Mutating an antibody Fv against small ribosomal subunit protein uS8

Target, uS8: MTMSDPIADMLTRIRNANTAKHDTVDVPASKMKIAIAEILLKEGYIKSFEIEEVGSFKTIHITLKYGKDKNEKVITGLKRISKPGLRVYANSTELPRVLGGLGVAIISTNKGVLTDKAARNANVGGEVLAFIW

Starting Fv: VH: QVQLVQSGAEVKKPGASVKLSCKASGYDLDFDVIHWVRQAPGQSLEWLGWIILSFTSTQYSQKFQDRVTITRDTSARTSYMELSSLRSGDTAVYFCARDPDDDDGNYFEYWGKGTLVTVSS VL: DIQMTQSPDSLAVSLGERATINCKSSQSLFYEFSGKDYLAWYQQKPGQPPKVLIYWASTRFSGVPDRFSASGSGTDFTLTISSLQAADVAVYYCHQRYDVDTTFGQGTKVEIK

Predicted structure:
């Protein structure tokens, strides 16, 4: 029921770091959070990420992406959608489009964490986690 | 400025339906959740449901789901709430409300002024 | 569904004195991943919609006077008006946003004694 809830901290950390114009941000790793980092990288929102393992503990080290300087942000907005007291779901035919398709929606599906475009192509719906643009 | 402008008072007979409107303005329509909440005279607030104006998603109160329909006209930035099979206990002020701009906040920050619906024989 | 119970139902307090309102939820409102309690307090005056005073159990909304404070976690929450003013005569509601079916307490009417 609350599979999206563990990622709320990740999204907050990324937004705060991006607003503060930091070079990097660290997030405690999990399978779902790594999947989200992979989406961010593939969609061009972050420069890179790497996983650091110390014993049984894992951390995602994210390198944030900026334009010519740090006043030109690549992530211009990041909004958490599904949260306690407002659980948002969409079926495959009603998946949201962010800025007419210029941004992405991150969807938690039974086939994994996907973008709105990937979920539509796979004909699956799910919980709408976040919008990024 | 964020504003929620609601339609005018209604008087209805038992068994009828009522459809109320709530027009949102003063912000961009990227993600917009409109809640419907009612308050009978001298009573507490009861949540009826919400709708997202920017894409198709709704959630209804378990108590009201059989009688409430919440719809939207995205181009008009308007939510509609229709309550069917009215009874005298449905006499109340019906508010629309909106979540905060801050995505970490989870309270109703903006409220319409409310629409009085009176159900009497 | 989470039941919200306020006490007292009404409260008469002399100007300048402290008013205390309690709210109890039937389930914990604490969300582990945010570290927040999803409980808000609203003030409502006659003929007006409610206005938020407090969110996340203890965070004062912008512009709300310092005499309003709140505390609590889990299932037990308290709103305090440290020095009641005439403008504070209203009905106060607690409100949970933890569950899909969001619910309000029955309200507490605060009056001048």
């Amino acid at each position: 029921m609350t599979m999206s809830d563990p990622i709320a901290d990740m999204l907050t950390r990324i937004r705060n770091a991006n607003t503060a114009k930091h070079d990097t941000v660290d997030v405690p790793a999990s399978k779902m959070k790594i999947a989200i980092a992979e989406i961010l990288l593939k969609e061009g929102y972050i420069k890179s990420f790497e996983i650091e393992e110390v014993g049984s503990f894992k951390t995602i080290h994210i390198t944030l992406k900026y334009g010519k300087d740090k006043n030109e942000k690549v992530i211009t907005g990041l909004k958490r959608i599904s949260k306690p007291g407002l659980r948002v779901y969409a079926n495959s035919t009603e998946l949201p489009r962010v800025l007419g398709g210029l941004g992405v929606a991150i969807i938690s599906t039974n086939k994994g964490v996907l973008t709105d475009k990937a979920a539509r192509n796979a004909n699956v719906g799910g919980e709408v986690l976040a919008f990024i643009w | 400025q964020v504003q929620l402008v609601q339609s005018g008072a209604e008087v209805k007979k038992p068994g009828a339906s009522v459809k109320l409107s709530c027009k949102a303005s003063g912000y961009d329509l990227d993600f917009d959740v409109i809640h419907w909440v009612r308050q009978a005279p001298g009573q507490s607030l009861e949540w009826l449901g919400w709708i997202i104006l920017s894409f198709t998603s709704t959630q209804y109160s378990q108590k009201f789901q059989d009688r409430v329909t919440i719809t939207r006209d995205t181009s008009a930035r308007t939510s509609y709430m229709e309550l069917s099979s009215l009874r005298s206990g449905d006499t109340a002020v019906y508010f629309c409300a909106r979540d905060p701009d801050d995505d970490d906040g989870n309270y109703f920050e903006y409220w319409g002024k409310g629409t009085l619906v009176t159900v009497s024989s | 569904d989470i039941q919200m119970t306020q006490s007292p139902d009404s409260l008469a307090v002399s100007l300048g004195e402290r008013a205390t309102i309690n709210c109890k939820s039937s389930q914990s409102l604490f969300y582990e991943f945010s570290g927040k309690d999803y409980l808000a307090w609203y003030q409502q005056k006659p003929g007006q919609p409610p206005k938020v005073l407090i969110y996340w159990a203890s965070t004062r909304f912008s512009g709300v006077p310092d005499r309003f404070s709140a505390s609590g976690s889990g299932t037990d929450f308290t709103l305090t008006i440290s020095s009641l003013q005439a403008a504070d005569v209203a009905v106060y509601y607690c409100h949970q946003r933890y569950d899909v079916d969001t619910t309000f307490g029955q309200g507490t009417k605060v009056e001048i004694k």

The site spans strand residues K79, R80, V88 and F131, the loop from K83 to R87, and nearby D5 and R15. Binder residues are marked heavy or light and numbered sequentially along each chain; unmarked residues belong to the target. Every structure here is a computer model, and every binding outcome is a prediction drawn from such models, not a measurement. The starting Fv is the first lead.

1. Heavy F31I, D104Y and G105Y together are predicted to impair binding severely. In the lead, heavy F31 rests on K79, I81 and F131, heavy G105 makes a backbone hydrogen bond to K83, and heavy D104 only grazes T12 and R15. The mutant cannot be placed reliably, so the cause is unresolved.

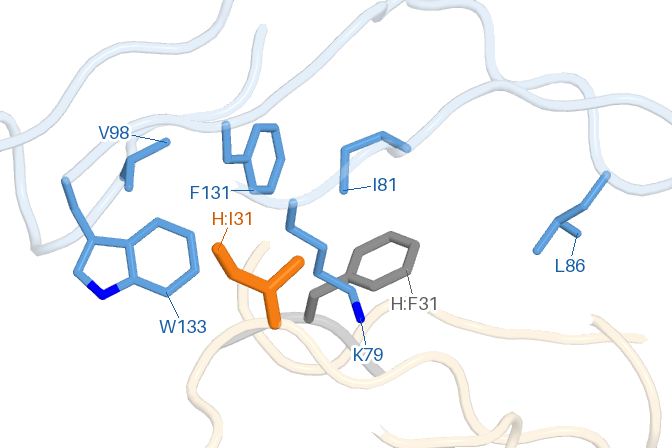
Heavy F31I near target K79, I81 and F131, with the old side chain gray, the new one orange and target residues blue. Throughout, dashed lines are the polar contacts of just the one model drawn; the discussion ignores those that don't recur across predictions.

2. Heavy D30L, in CDR-H1, is a predicted gain. The aspartate hardly reaches L99, whereas leucine lies against L99 and W133, and neighboring heavy F31 adds contact with L86. A nonpolar side chain probably suits this greasy patch better than a carboxylate, which is costly to bury. This mutant becomes the current lead.

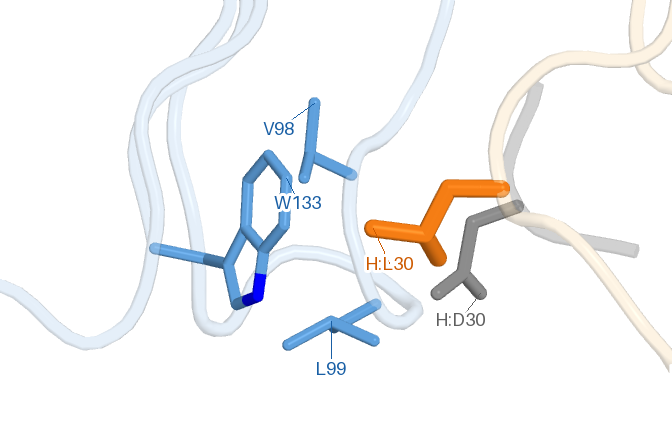
Heavy D30L beside target V98, L99 and W133.

3. Heavy T56P and N106I with light F33G and Y98L are predicted to improve binding. Heavy P56 keeps the contact with E94, but heavy I106 gives up a hydrogen bond to the P84 backbone, light G33 loses the ring's packing on D5 and P6, and light L98 merely skims G85. Heavy F31 leaves K79, and light R97 loses one bond to G85. Apart from heavy D103 settling against R80, the contacts offer little explanation. All four mutations carry forward.

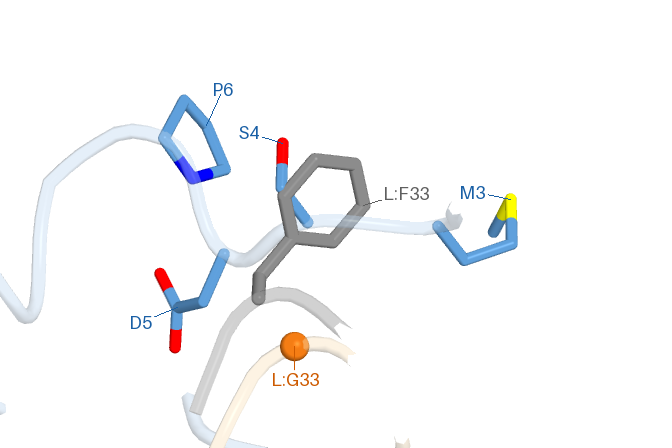
Light F33G beside target M3, S4, D5 and P6.

4. Heavy L30G, F31I and D99N plus light G33Q give a large predicted loss. No dependable complex emerges. Heavy D99 and light G33 hardly touch the target, while heavy L30 and F31 cover I81, L86, V88, L99, F131 and W133, so shrinking that pair is the likelier cause.

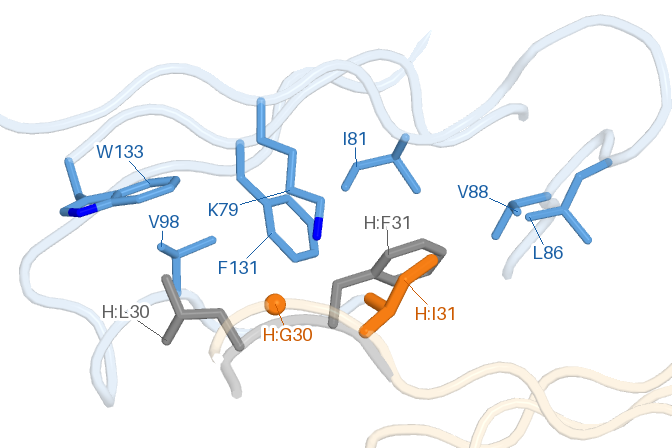
Heavy F31I and L30G near target I81, F131 and W133.

5. Heavy I52V with light F61A and D99R is favored by the calculation. The shorter heavy V52 largely withdraws from V88, and neither light position holds a lasting contact before or after, leaving the gain unexplained. The trio joins the current lead.

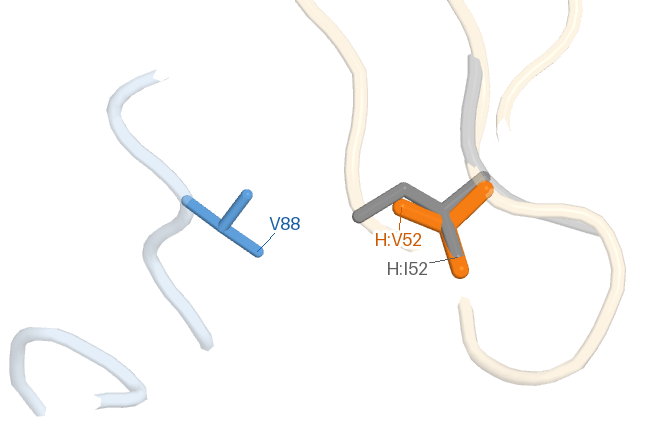
Heavy I52V next to target V88.

6. Heavy S57A and G105D with light V100D leave predicted binding about level. Hydrogen bonds from heavy S57 to the Y89 backbone and from heavy G105 to K83 disappear. Light D100 now bonds to the backbone of L86 and R87, and heavy D104 pairs with R80, perhaps compensating. The current lead stays.

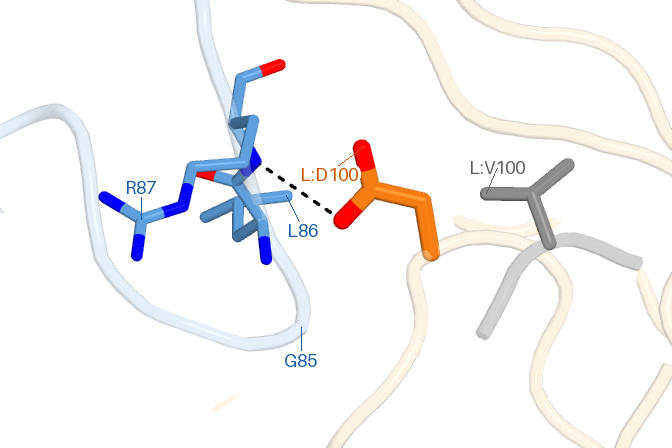
Light V100D beside target G85, L86 and R87.

7. Heavy T58S is predicted to be harmless. Neither residue engages the target, so this CDR-H2 methyl group seems dispensable. With no gain, it is not kept.

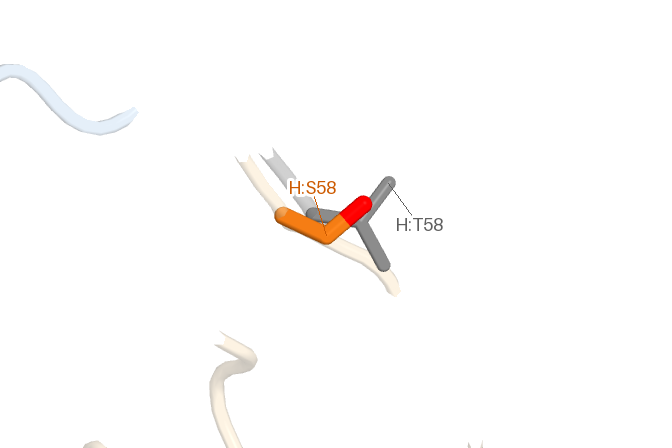
Heavy T58S, with no target residue close enough to draw.

8. Combining heavy T58S with light V100D and T102S makes little predicted difference. None of these positions holds a persistent contact. The light D100 bonds of mutant 6 do not recur, so they may depend on the accompanying mutations. Nothing carries forward.

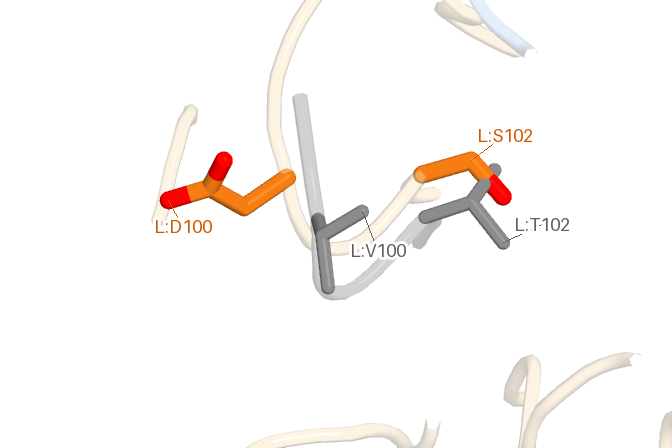
Light V100D and T102S, with no target residue close enough to draw.

9. Heavy L30I, F31I and G105Y are strongly disfavored by the calculation. Heavy I30 keeps W133 but trades L99 and F131 for K79. Heavy I31 retains only I81, abandoning L86, V88 and F131, and heavy Y105 loses the bond to K83. Both isoleucines are nonpolar, which suggests that this patch also needs the right shape and reach, though the tyrosine may share the blame.

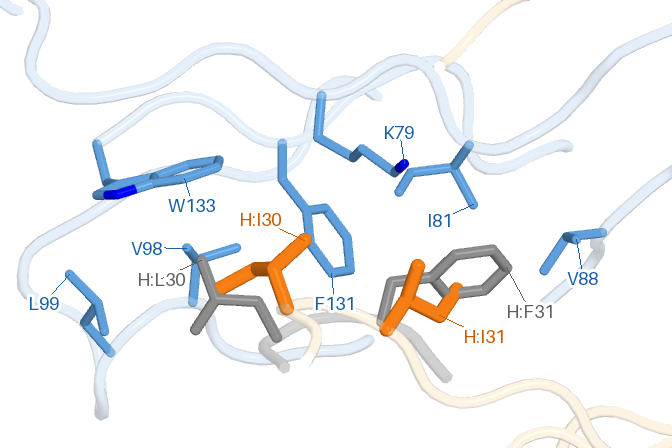
Heavy L30I and F31I near target I81, L99, F131 and W133.

10. Heavy P56N and S57E with light G33D and Y38K produce a steep predicted loss. In the current lead these positions touch E94, Y89, D5 and P84, respectively, with light G33 bonding backbone to backbone. The mutant's placement is uncertain. Acids introduced near E94 and D5 may be repelled, and lysine may replace a ring on P84 poorly.

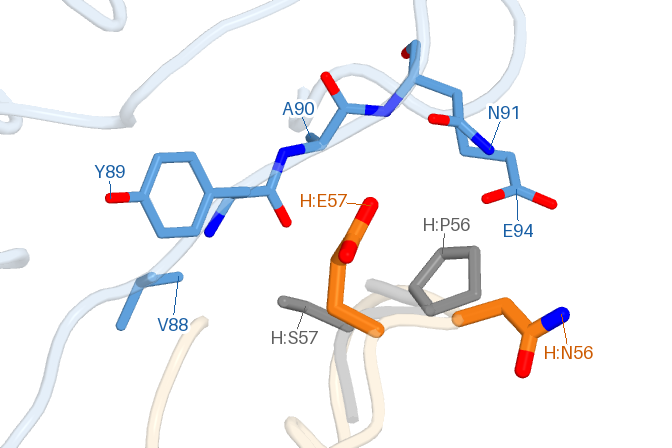
Heavy S57E and P56N laid onto the earlier design's pose, near target V88, Y89 and E94.

11. Heavy D32E and S57A with light T102S are predicted to be neutral. Only heavy position 57 engages the target, and alanine again removes its hydrogen bond to Y89. Together with mutant 6, this suggests the bond is expendable. The current lead is unchanged.

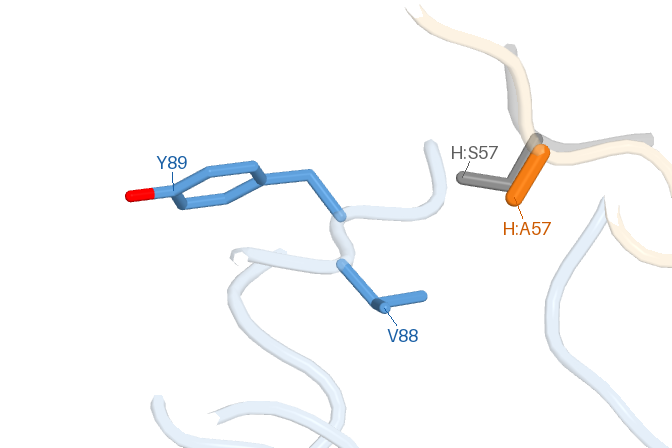
Heavy S57A beside target V88 and Y89.

12. Heavy D102P and D103E with light E32S are predicted to be harmful. Heavy D103 forms salt bridges with R15 and K79, lies against R80 and makes a backbone bond to K83; the longer glutamate keeps only R15. Heavy P102 gains contact with K79 and K83, but heavy G105 loses its K83 bond and light S32 sheds a faint touch on S4. CDR-H3 seems to fit this basic patch less well.

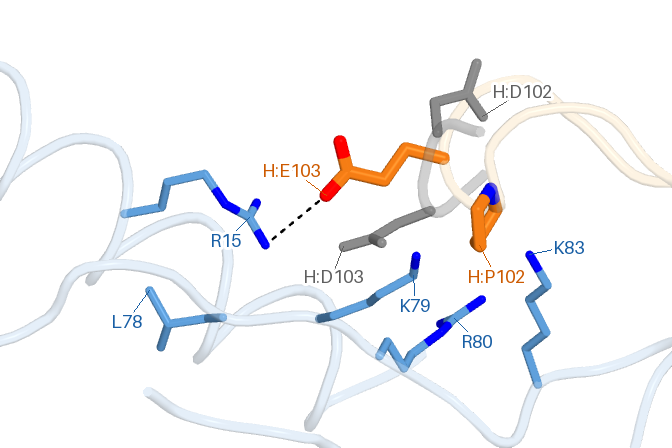
Heavy D103E and D102P near target R15, K79, R80 and K83.

13. Heavy F31I and V33L plus light R97E are predicted to impair binding greatly. The mutations replace the ring on the hydrophobic patch, enlarge a residue resting on L86, and reverse the charge of one that bonds to the G85 backbone. With no trustworthy model of the complex, their effects cannot be separated, although heavy F31I again accompanies a large loss.

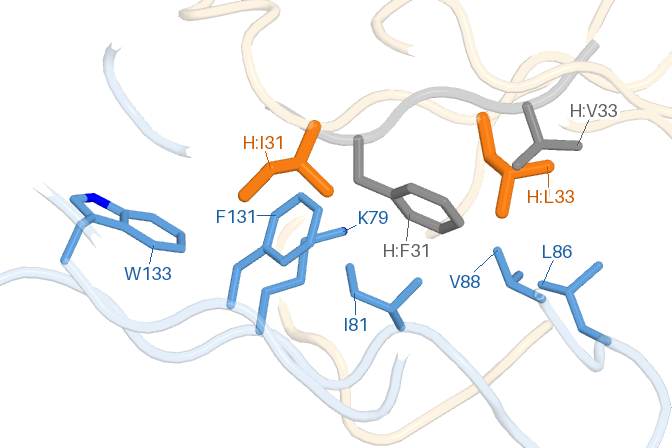
Heavy F31I and V33L near target I81, L86, V88 and F131.

14. Heavy W50V and D103E with light G33Q bring a large predicted loss. Heavy V50 reaches L86 but no longer V88, and heavy E103 keeps R15 and R80 while again missing K79 and K83. Light Q33 exchanges the backbone bond with D5 for contact with P6. New hydrogen bonds from heavy Q59 to R87 and light L98 to G85 apparently cannot compensate.

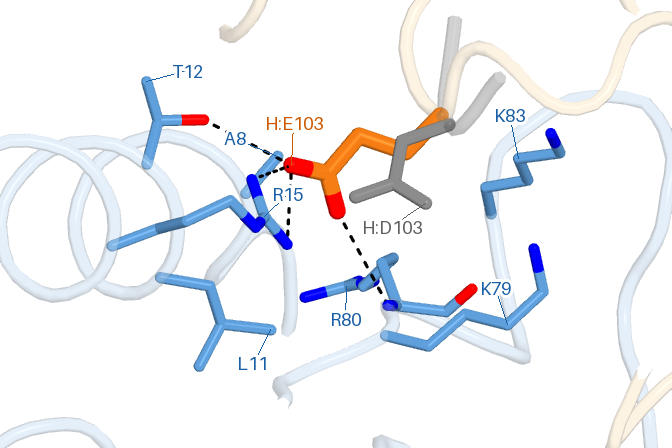
Heavy D103E near target R15, K79, R80 and K83.

15. Heavy L30G, S57A and I106L with light G33D are heavily disfavored by the calculation. Heavy L106 preserves contact with K83 and G85, light D33 keeps the bond to D5, and heavy S57A has been tolerated before. Suspicion falls on heavy G30, which leaves L99 and W133 uncovered. Heavy F31 also slips off F131, and heavy G105 loses its bond to K83.

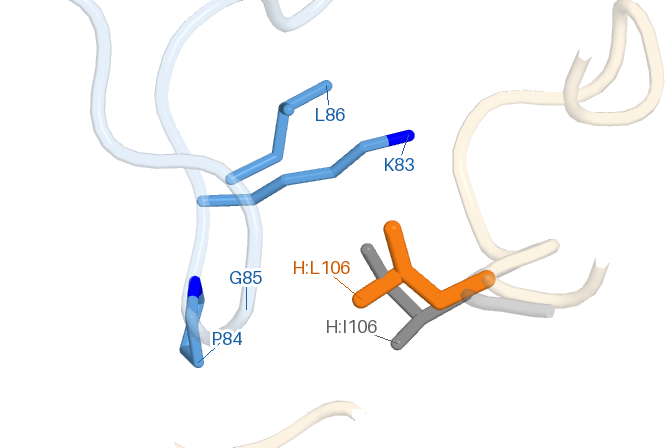
Heavy I106L beside target K83, P84 and G85.

16. Heavy P56L and I106P with light S34D and G35Y cause no clear predicted change. Heavy L56 still meets E94, and heavy P106 keeps G85 but loses K83. Light Y35 reaches T2, while light D34 sits close to the like charge of D5. Heavy D103 loses K79 and R80, and heavy F31 shifts from F131 to K79, so those contacts are not individually essential. The current lead stands.

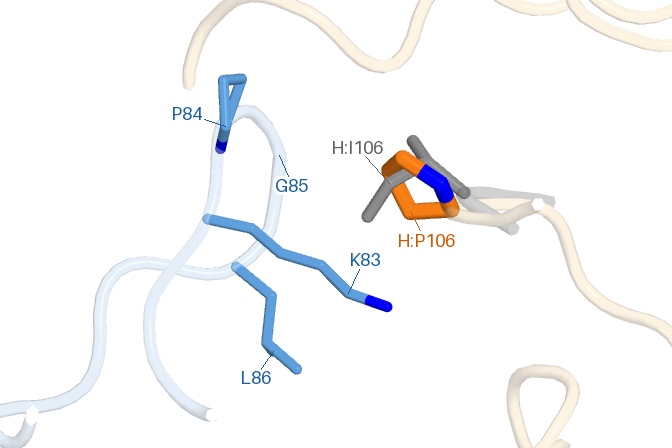
Heavy I106P beside target K83, P84 and G85.

The best design is mutant 5, carrying heavy D30L, I52V, T56P and N106I and light F33G, F61A, Y98L and D99R. It is predicted to bind far better than the starting Fv, with a confidently modeled interface.

Final Fv: VH: QVQLVQSGAEVKKPGASVKLSCKASGYDLLFDVIHWVRQAPGQSLEWLGWIVLSFPSTQYSQKFQDRVTITRDTSARTSYMELSSLRSGDTAVYFCARDPDDDDGIYFEYWGKGTLVTVSS VL: DIQMTQSPDSLAVSLGERATINCKSSQSLFYEGSGKDYLAWYQQKPGQPPKVLIYWASTRASGVPDRFSASGSGTDFTLTISSLQAADVAVYYCHQRLRVDTTFGQGTKVEIK

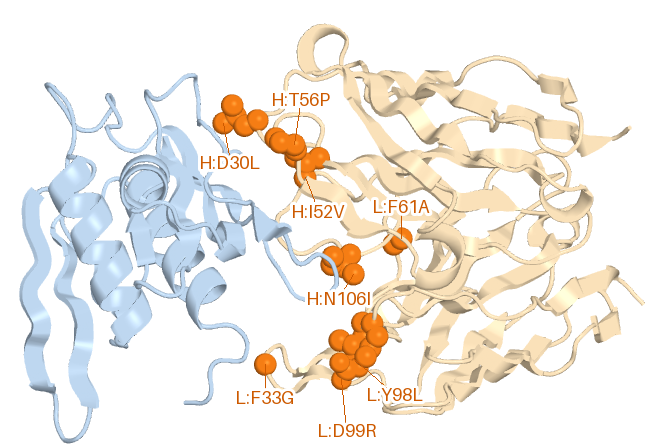
The final complex, with the target pale blue, the binder pale orange and side chains that differ from the start as orange spheres.

The predictions favor nonpolar cover for the target's hydrophobic face. Leucine at heavy 30, against L99, F131 and W133, is the only gain traced to a single mutation. Aromatic rings supply most of the remaining cover: heavy F31 on I81, L86, V88 and F131, heavy W50 on L86 and V88, and heavy F55 on V88, P96, V128 and F131.

At the basic patch around R15 and K79, the models favor a short acid, aspartate, at heavy 103. The K83 to G85 loop is held by hydrogen bonds from heavy D103, heavy G105 and light R97, and by packing from heavy I106 and the tyrosines at light 31 and 38. Heavy 56 to 58 tolerate some variation.

The calculations disfavor glycine at heavy 30, isoleucine at heavy 31, glutamate at heavy 103, tyrosine at heavy 105, and glutamine or aspartate at light 33. Each recurs only in mutants with predicted losses, but always alongside other mutations, so its individual cost remains an inference.